# Reading a minibinder interface, substitution by substitution

The target is ubiquitin-60S ribosomal protein L40-like from Batoidea, possibly a single domain of it: MGKTYQVFVNGLKGKTNTIDIGESEDDFKRMTVLSLKKKVVEKVLSEVGDTCDLRLLFSNEQLEDKKTLADYGIQDRSTILAVLGLVGGGMYSE

The starting design is a 63-residue minibinder: SRLMRALRRLERLSREERDGILNFAAQNPGDEKAARDTMDAFRWLDEQRREATIRIIRRALAQ

Computed backbone of the complex, before any changes:
């Protein structure tokens, strides 16, 4: 039974959201921020759709889509703060 | 009015997201980097709220 690599995402839905990345340390380290954003949208924001403007923050840095988790020193069970852009979510239409 | 209902809905949704940010801060007491992330998140949310409010008002005035 292998180890499951995961990160915790706060800031959405008023709770901590666990995002499973996989069982491979190499796959975890090489995951791009863009791929992580897609996983967050898929798991946490499924009712909103694929086109969310999501901002991720870790260790006083805003995460750039093309960089990897390793580039920011993100480790298994690290906590990442997410903020959803209000423009794409229909927040101001009735 | 429709304008006021849209503004109140925006306020409610913005407050829900602020609650999520506060929960993050509460789970990381004394962590200076988490505090900086928290401040950046509030700043970003405030900017988004301002932009959304302006769009709501402009839509109402364009009728």
């Amino acid at each position: 039974m292998g180890k499951t690599y995961q990160v915790f995402v706060n800031g959405l839905k008023g709770k901590t959201n666990t995002i499973d990345i996989g069982e491979s340390e190499d796959d975890f380290k090489r995951m791009t921020v863009l791929s992580l954003k897609k996983k967050v949208v898929e798991k946490v924001l499924s009712e909103v759709g694929d086109t969310c403007d999501l901002r991720l923050l870790f260790s006083n840095e805003q995460l750039e889509d093309k960089k990897t988790l390793a580039d920011y020193g993100i480790q298994d069970r690290s906590t990442i703060l997410a903020v959803l852009g209000l423009v794409g979510g229909g927040m101001y239409s009735e | 009015s429709r304008l006021m209902r849209a503004l109140r809905r925006l306020e409610r949704l913005s407050r829900e997201e602020r609650d999520g940010i506060l929960n993050f801060a509460a789970q990381n007491p004394g962590d200076e980097k988490a505090a900086r992330d928290t401040m950046d998140a509030f700043r970003w949310l405030d900017e988004q709220r301002r932009e959304a409010t302006i769009r709501i008002i402009r839509r109402a005035l364009a009728q």

The binder lays two helices against the target's strands, around target Asn10, Leu57, Leu81 and Leu84, and reaches the neighbouring loops. None of these binders has been made or assayed, so every structure and outcome is a prediction. Each step modifies the current lead, the best design so far, and is compared with it.

## Step 1: K33R/D37E

Q: What happens when two charged residues on helix 2 change shape but keep their charges?

A: The pair underperforms in silico and is dropped. Originally, binder Lys33 hydrogen-bonds to target Ser59, and binder Asp37 to the backbone of target Ser59 and Asn60. The variant has no reliable binding mode, suggesting that charge alone is insufficient here.

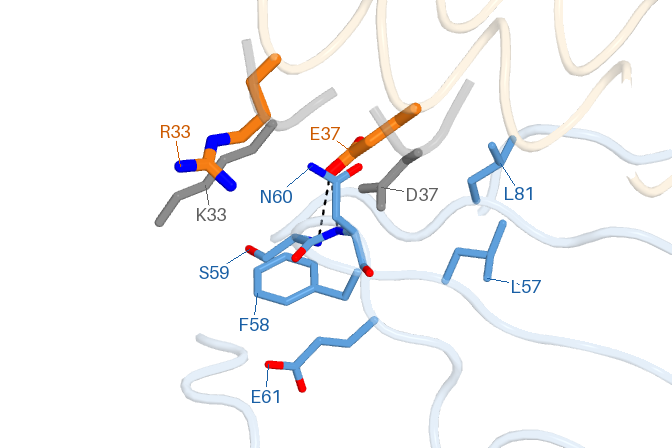
D37E and K33R near target Leu57, Ser59 and Asn60, with old side chains gray, new ones orange and target residues blue. Each close-up shows one of several predicted models, with close polar atoms joined by dashes; the discussion ignores those that don't recur across predictions.

## Step 2: E17Q/D40W

Q: How do an amide and an aromatic fare in place of two acids?

A: They are predicted to stabilize the complex greatly, giving a new lead. On helix 1, Gln17 keeps the glutamate's hydrogen bond to the target's Leu84 backbone. On helix 2, Asp40 only grazed the target, whereas Trp40 packs against its Leu57 and Gln62. Covering that leucine plausibly outweighs a few contacts lost elsewhere.

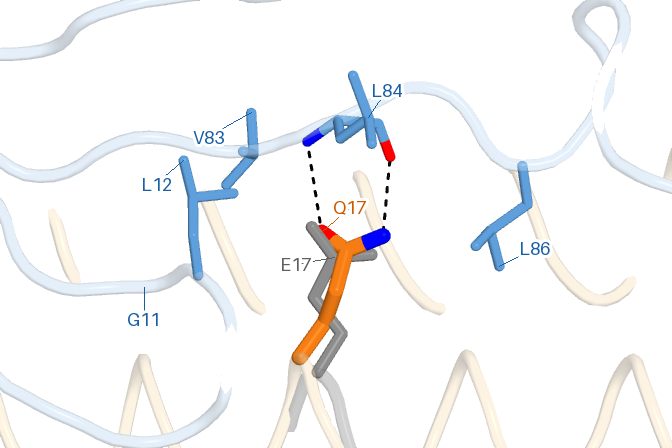
E17Q beside target Val83, Leu84 and Leu86.

## Step 3: A52L/R55F/R59Y

Q: What does a more hydrophobic end to helix 2 do?

A: It underperforms in silico and is discarded. Binder Leu52 gains packing on target Leu86 and Val87, binder position 55 trades target Val87 for Tyr92, and binder Tyr59 finds no stable partner. These contacts do not explain the decline.

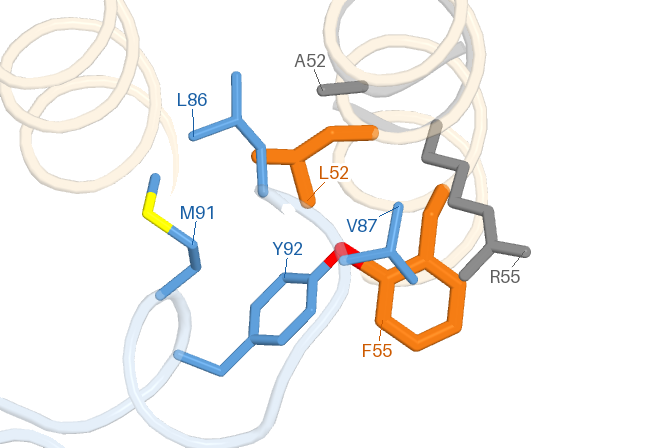
A52L and R55F near target Leu86, Val87 and Tyr92.

## Step 4: L13F/S14Y

Q: How does helix 1 fare with two added rings?

A: This variant outperforms the current lead in silico and replaces it. Both old residues merely brushed target Leu86. Now binder Phe13 covers target Leu84, Leu86 and Met91, while binder Tyr14 hydrogen-bonds to the Leu86 backbone. Large rings appear to suit this hydrophobic stretch.

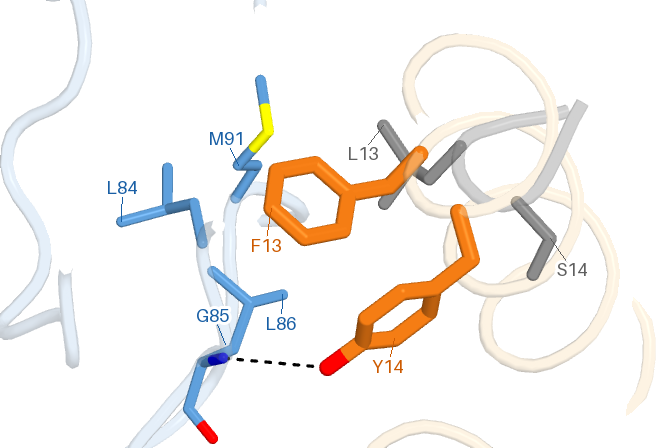
L13F and S14Y with target Leu84, Leu86 and Met91.

## Step 5: L10W/D37Y

Q: And with one new ring on each helix?

A: The substitutions are predicted to destabilize the complex severely and are rejected. No dependable pose emerges. Binder Leu10 scarcely met the target, so losing binder Asp37's backbone hydrogen bonds is a likely cause, though tryptophan's bulk could contribute.

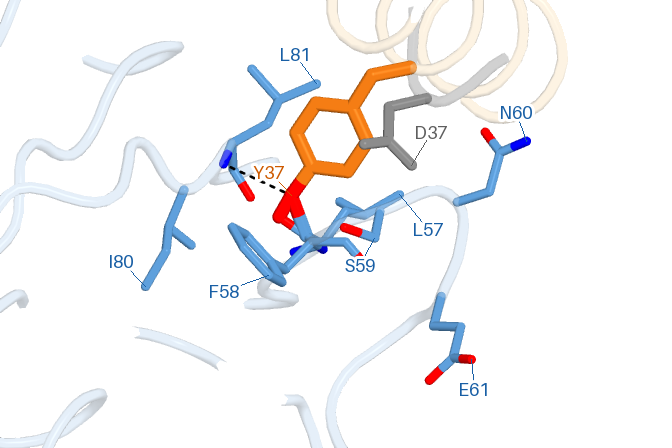
D37Y near target Leu57, Ser59 and Asn60.

## Step 6: E16I/T38V/L45I

Q: What comes of three branched hydrophobic residues?

A: The trio is predicted to stabilize the complex and becomes the lead. Binder Ile16 packs on target Lys13, probably along its hydrocarbon stem, where glutamate only skimmed the loop. Binder Val38 remains peripheral, Ile45 keeps leucine's contact with target Val83, and binder Ile21 joins it there. No single substitution can take the credit.

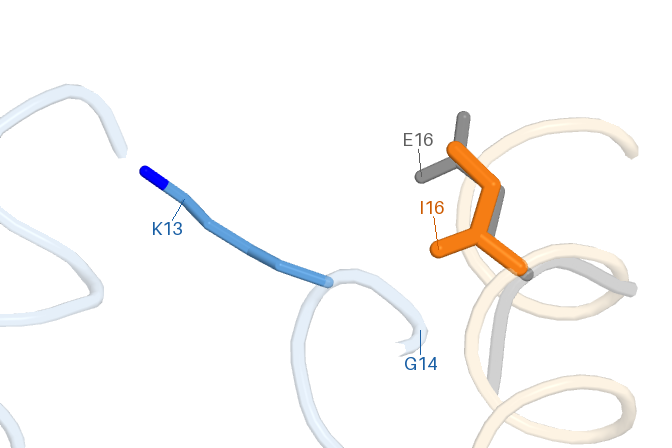
E16I beside target Lys13 and Gly14.

## Step 7: A6E/F24Y

Q: Do an added acid and a hydroxyl on helix 1 matter?

A: The variant performs about equally in silico, so the lead stays. Binder position 6 still meets target Tyr92, and binder Tyr24 rests on target Asn10, Thr79 and Leu81 as phenylalanine did. Either ring seems to serve.

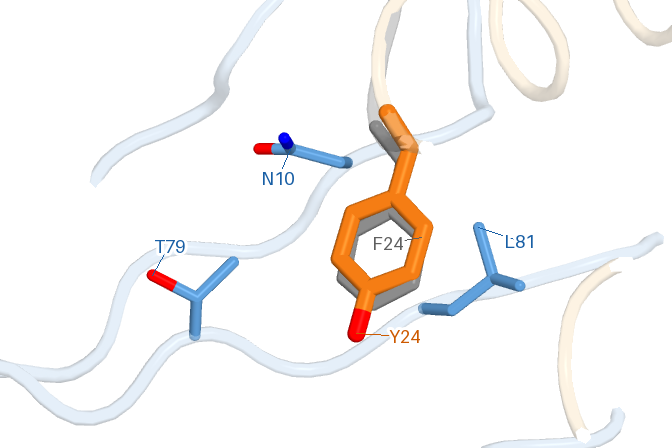
F24Y with target Asn10, Thr79 and Leu81.

## Step 8: R36Y/R55Q

Q: What follows from replacing two arginines on helix 2?

A: Predicted stability is essentially unchanged, and neither substitution is kept. Binder Tyr36 preserves the packing on target Asn60. Binder Arg55, which by now hydrogen-bonds to the target's Leu86 backbone, gives way to a glutamine touching target Gly88. Neither arginine looks essential.

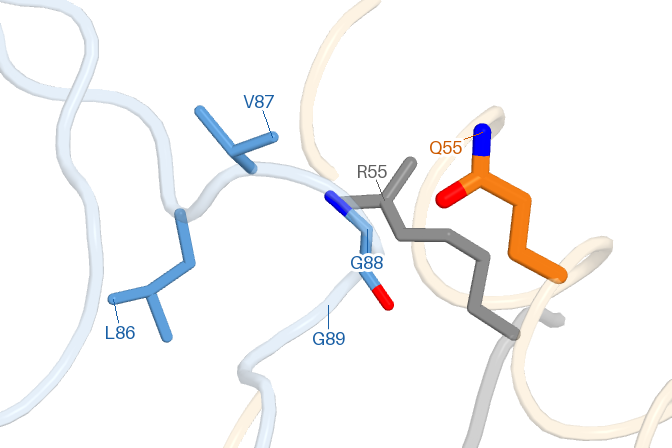
R55Q near target Leu86 and Gly88.

## Step 9: K33R/A41K

Q: How does helix 2 respond to two larger basic side chains?

A: It underperforms badly in silico, with no convincing pose, and is set aside. Binder Ala41 sits near target Leu57, Leu81 and Val83, probably a poor home for a long, charged lysine. However, K33R also featured when the pose vanished in step 1.

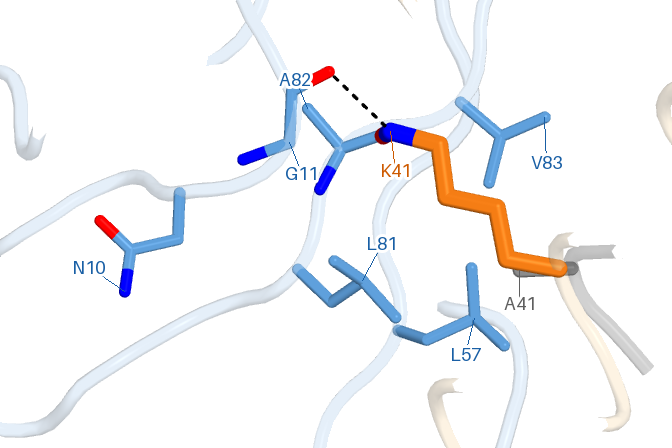
A41K facing target Leu57, Leu81 and Val83.

## Step 10: F13L/Y14S/W40D

Q: What if three positions return to their starting residues?

A: The reversal is predicted to destabilize the complex greatly and is not adopted. Binder Leu13 loses target Leu84, binder Ser14 loses the backbone hydrogen bond, and binder Asp40 hardly reaches target Leu57. This supports the three aromatics as a group.

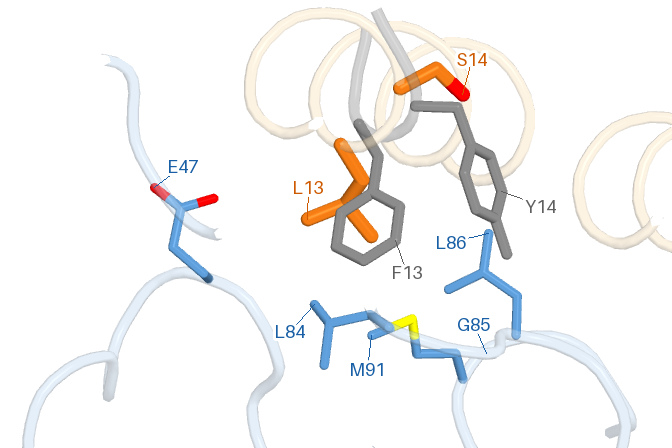
F13L and Y14S near target Leu84, Gly85 and Leu86.

## Step 11: Y14I/A41Y

Q: What happens when one tyrosine leaves and another appears?

A: The design falls far below the lead in silico and is dropped, with no trustworthy pose. Isoleucine at binder position 14 lacks the hydroxyl to bond with the target's Leu86 backbone. Tyrosine at binder position 41 may crowd the interface, as lysine may have.

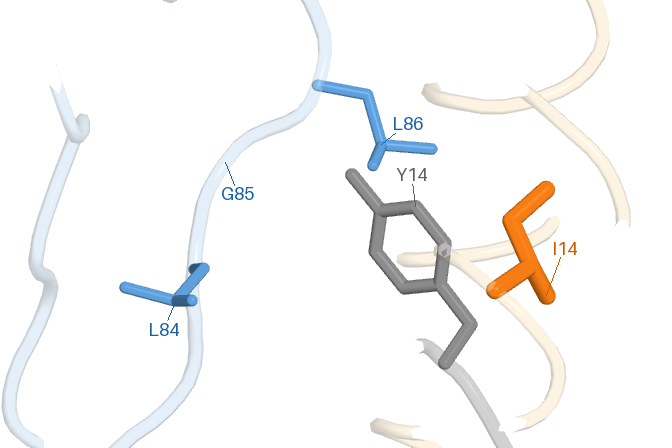
Y14I beside target Gly85 and Leu86.

## Step 12: L3P/A6D/F24E

Q: How does helix 1 take a proline and two acids?

A: It underperforms heavily in silico, so the lead stands. Binder Glu24 gains a hydrogen bond to target Asn10 but loses Thr79 and puts charge beside Leu81. Binder positions 3 and 6 both leave target Tyr92, and proline may also disturb the helix.

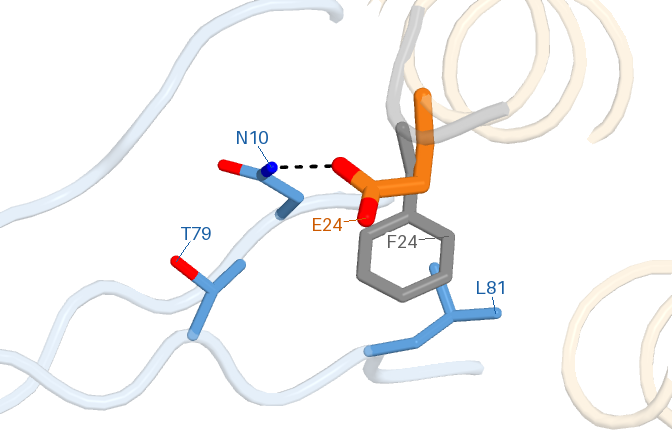
F24E with target Asn10, Thr79 and Leu81.

## Step 13: W44N/R55Q

Q: What do two amides do on helix 2?

A: They are predicted to destabilize the complex sharply and are discarded. Binder Trp44 spans target Asp53, Arg55, Val83, Leu84 and Gly85, a surface asparagine barely reaches. Binder Gln55 makes no lasting contact, but R55Q was tolerated in step 8, pointing to the missing tryptophan.

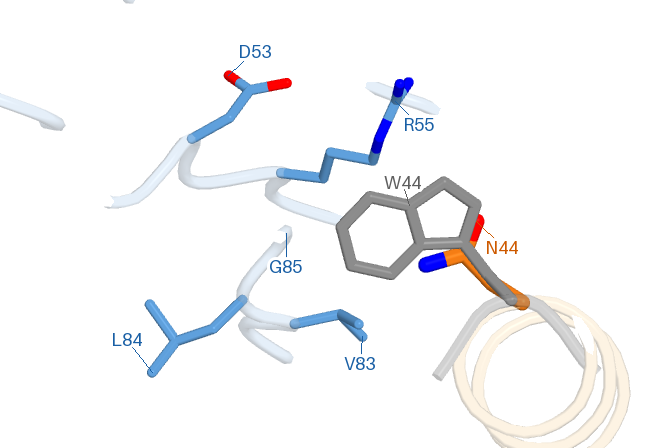
W44N near target Asp53, Arg55 and Val83.

## Step 14: I21R/K33E

Q: What is the effect of adding one charge and reversing another?

A: The pair underperforms in silico and is not kept. Binder Glu33 hydrogen-bonds to target Ser59 but loses lysine's packing on Asn60. On helix 1, Arg21 gives up isoleucine's packing on target Val83, which probably favors a nonpolar partner.

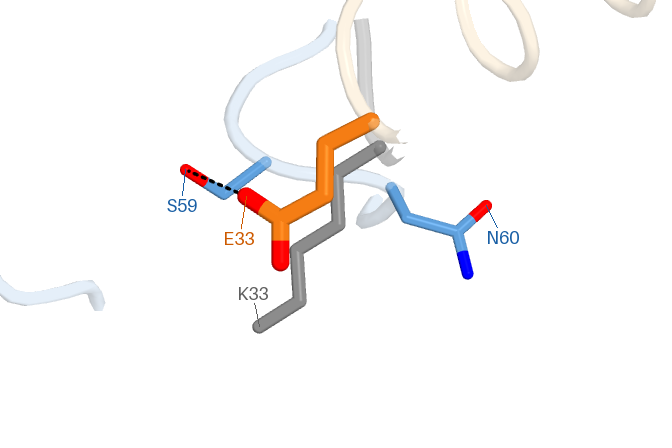
K33E beside target Ser59 and Asn60.

## Step 15: F24N/W40G/W44K

Q: How does the binder fare with three rings exchanged for nonaromatic residues?

A: The change is predicted to destabilize the complex drastically and is rejected. No credible pose remains. These rings covered target Leu81, Leu57 and Val83 respectively, so much of the hydrophobic interface presumably goes with them.

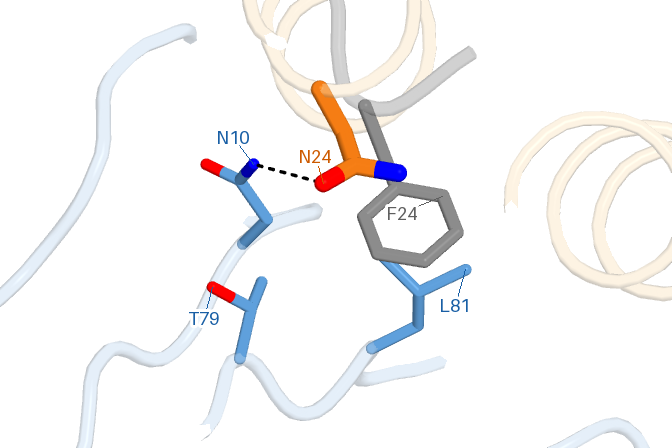
F24N near target Asn10, Thr79 and Leu81.

## Step 16: Q27S/K33E/D37T

Q: What about a different set of polar residues where the helices join?

A: This set underperforms by a wide margin in silico and is dropped. Binder Ser27 loses glutamine's hydrogen bond to target Asn10. Binder Thr37 still bonds to the target's Asn60 backbone but no longer to Ser59's, and binder Glu33's bond to Ser59 apparently cannot compensate.

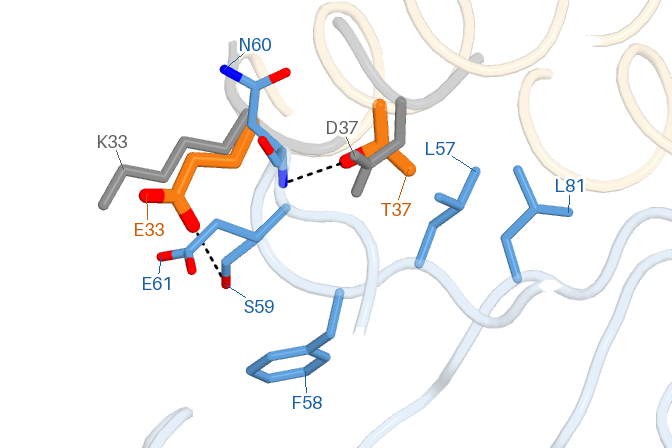
D37T and K33E with target Leu57, Ser59 and Asn60.

## Step 17: L10A/D37R

Q: What results from trimming a leucine and making an acid basic?

A: The complex is predicted to be strongly destabilized, and the lead is retained. The pose is unresolved. Binder Leu10 is marginal to the interface, whereas arginine is poorly suited to replace binder Asp37 as a compact hydrogen-bond acceptor. Every replacement of Asp37 has lost ground, though always alongside other substitutions.

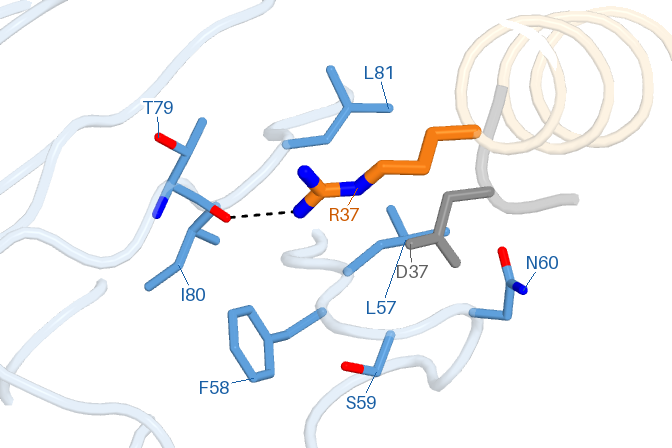
D37R near target Leu57, Ser59 and Asn60.

## Step 18: N23Q/F42L

Q: What do a longer amide and a smaller hydrophobe change?

A: Together they outperform the current lead in silico and are kept. Binder position 23 shifts from grazing target Thr16 to grazing Gly14, and binder position 42 has no steady contact either way. The contacts leave this gain unexplained.

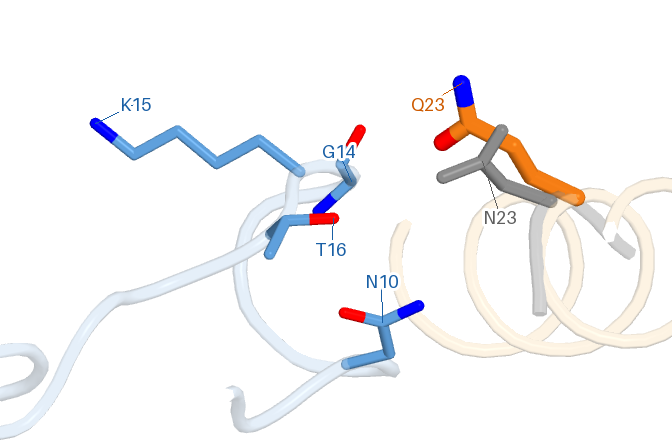
N23Q near target Gly14 and Thr16.

## What the target wants

The best design comes from step 18 and far outperforms the start in silico, with a confidently modelled interface. It carries L13F/S14Y/E16I/E17Q/N23Q/T38V/D40W/F42L/L45I.

Its sequence is: SRLMRALRRLERFYRIQRDGILQFAAQNPGDEKAARDVMWALRWIDEQRREATIRIIRRALAQ

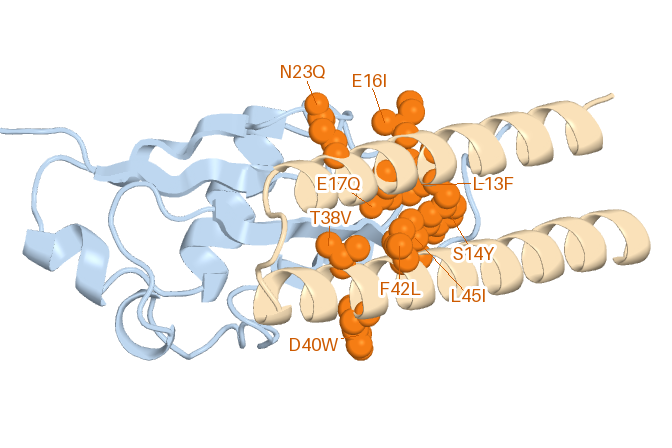
The final complex, with the target pale blue, the binder pale orange and side chains that differ from the start as orange spheres.

The predictions favor broad aromatic coverage: binder Phe13 on target Leu84 and Leu86, phenylalanine or tyrosine at binder position 24 on target Leu81, binder Trp40 on target Leu57, and binder Trp44 across target Arg55 and Val83. Binder isoleucines 21 and 45 add packing on that valine, and binder Ile16 meets target Lys13.

They also favor well-placed hydrogen bonds, from binder Tyr14, Gln17 and Asp37 to the target's backbone and from binder Gln27 to target Asn10. Binder positions 36 and 55 look more permissive.

Although the substitutions always came in groups, the predictions argue against replacing binder Asp37, enlarging binder Ala41, putting arginine at binder positions 21 or 33, or swapping the interface rings for small or charged residues.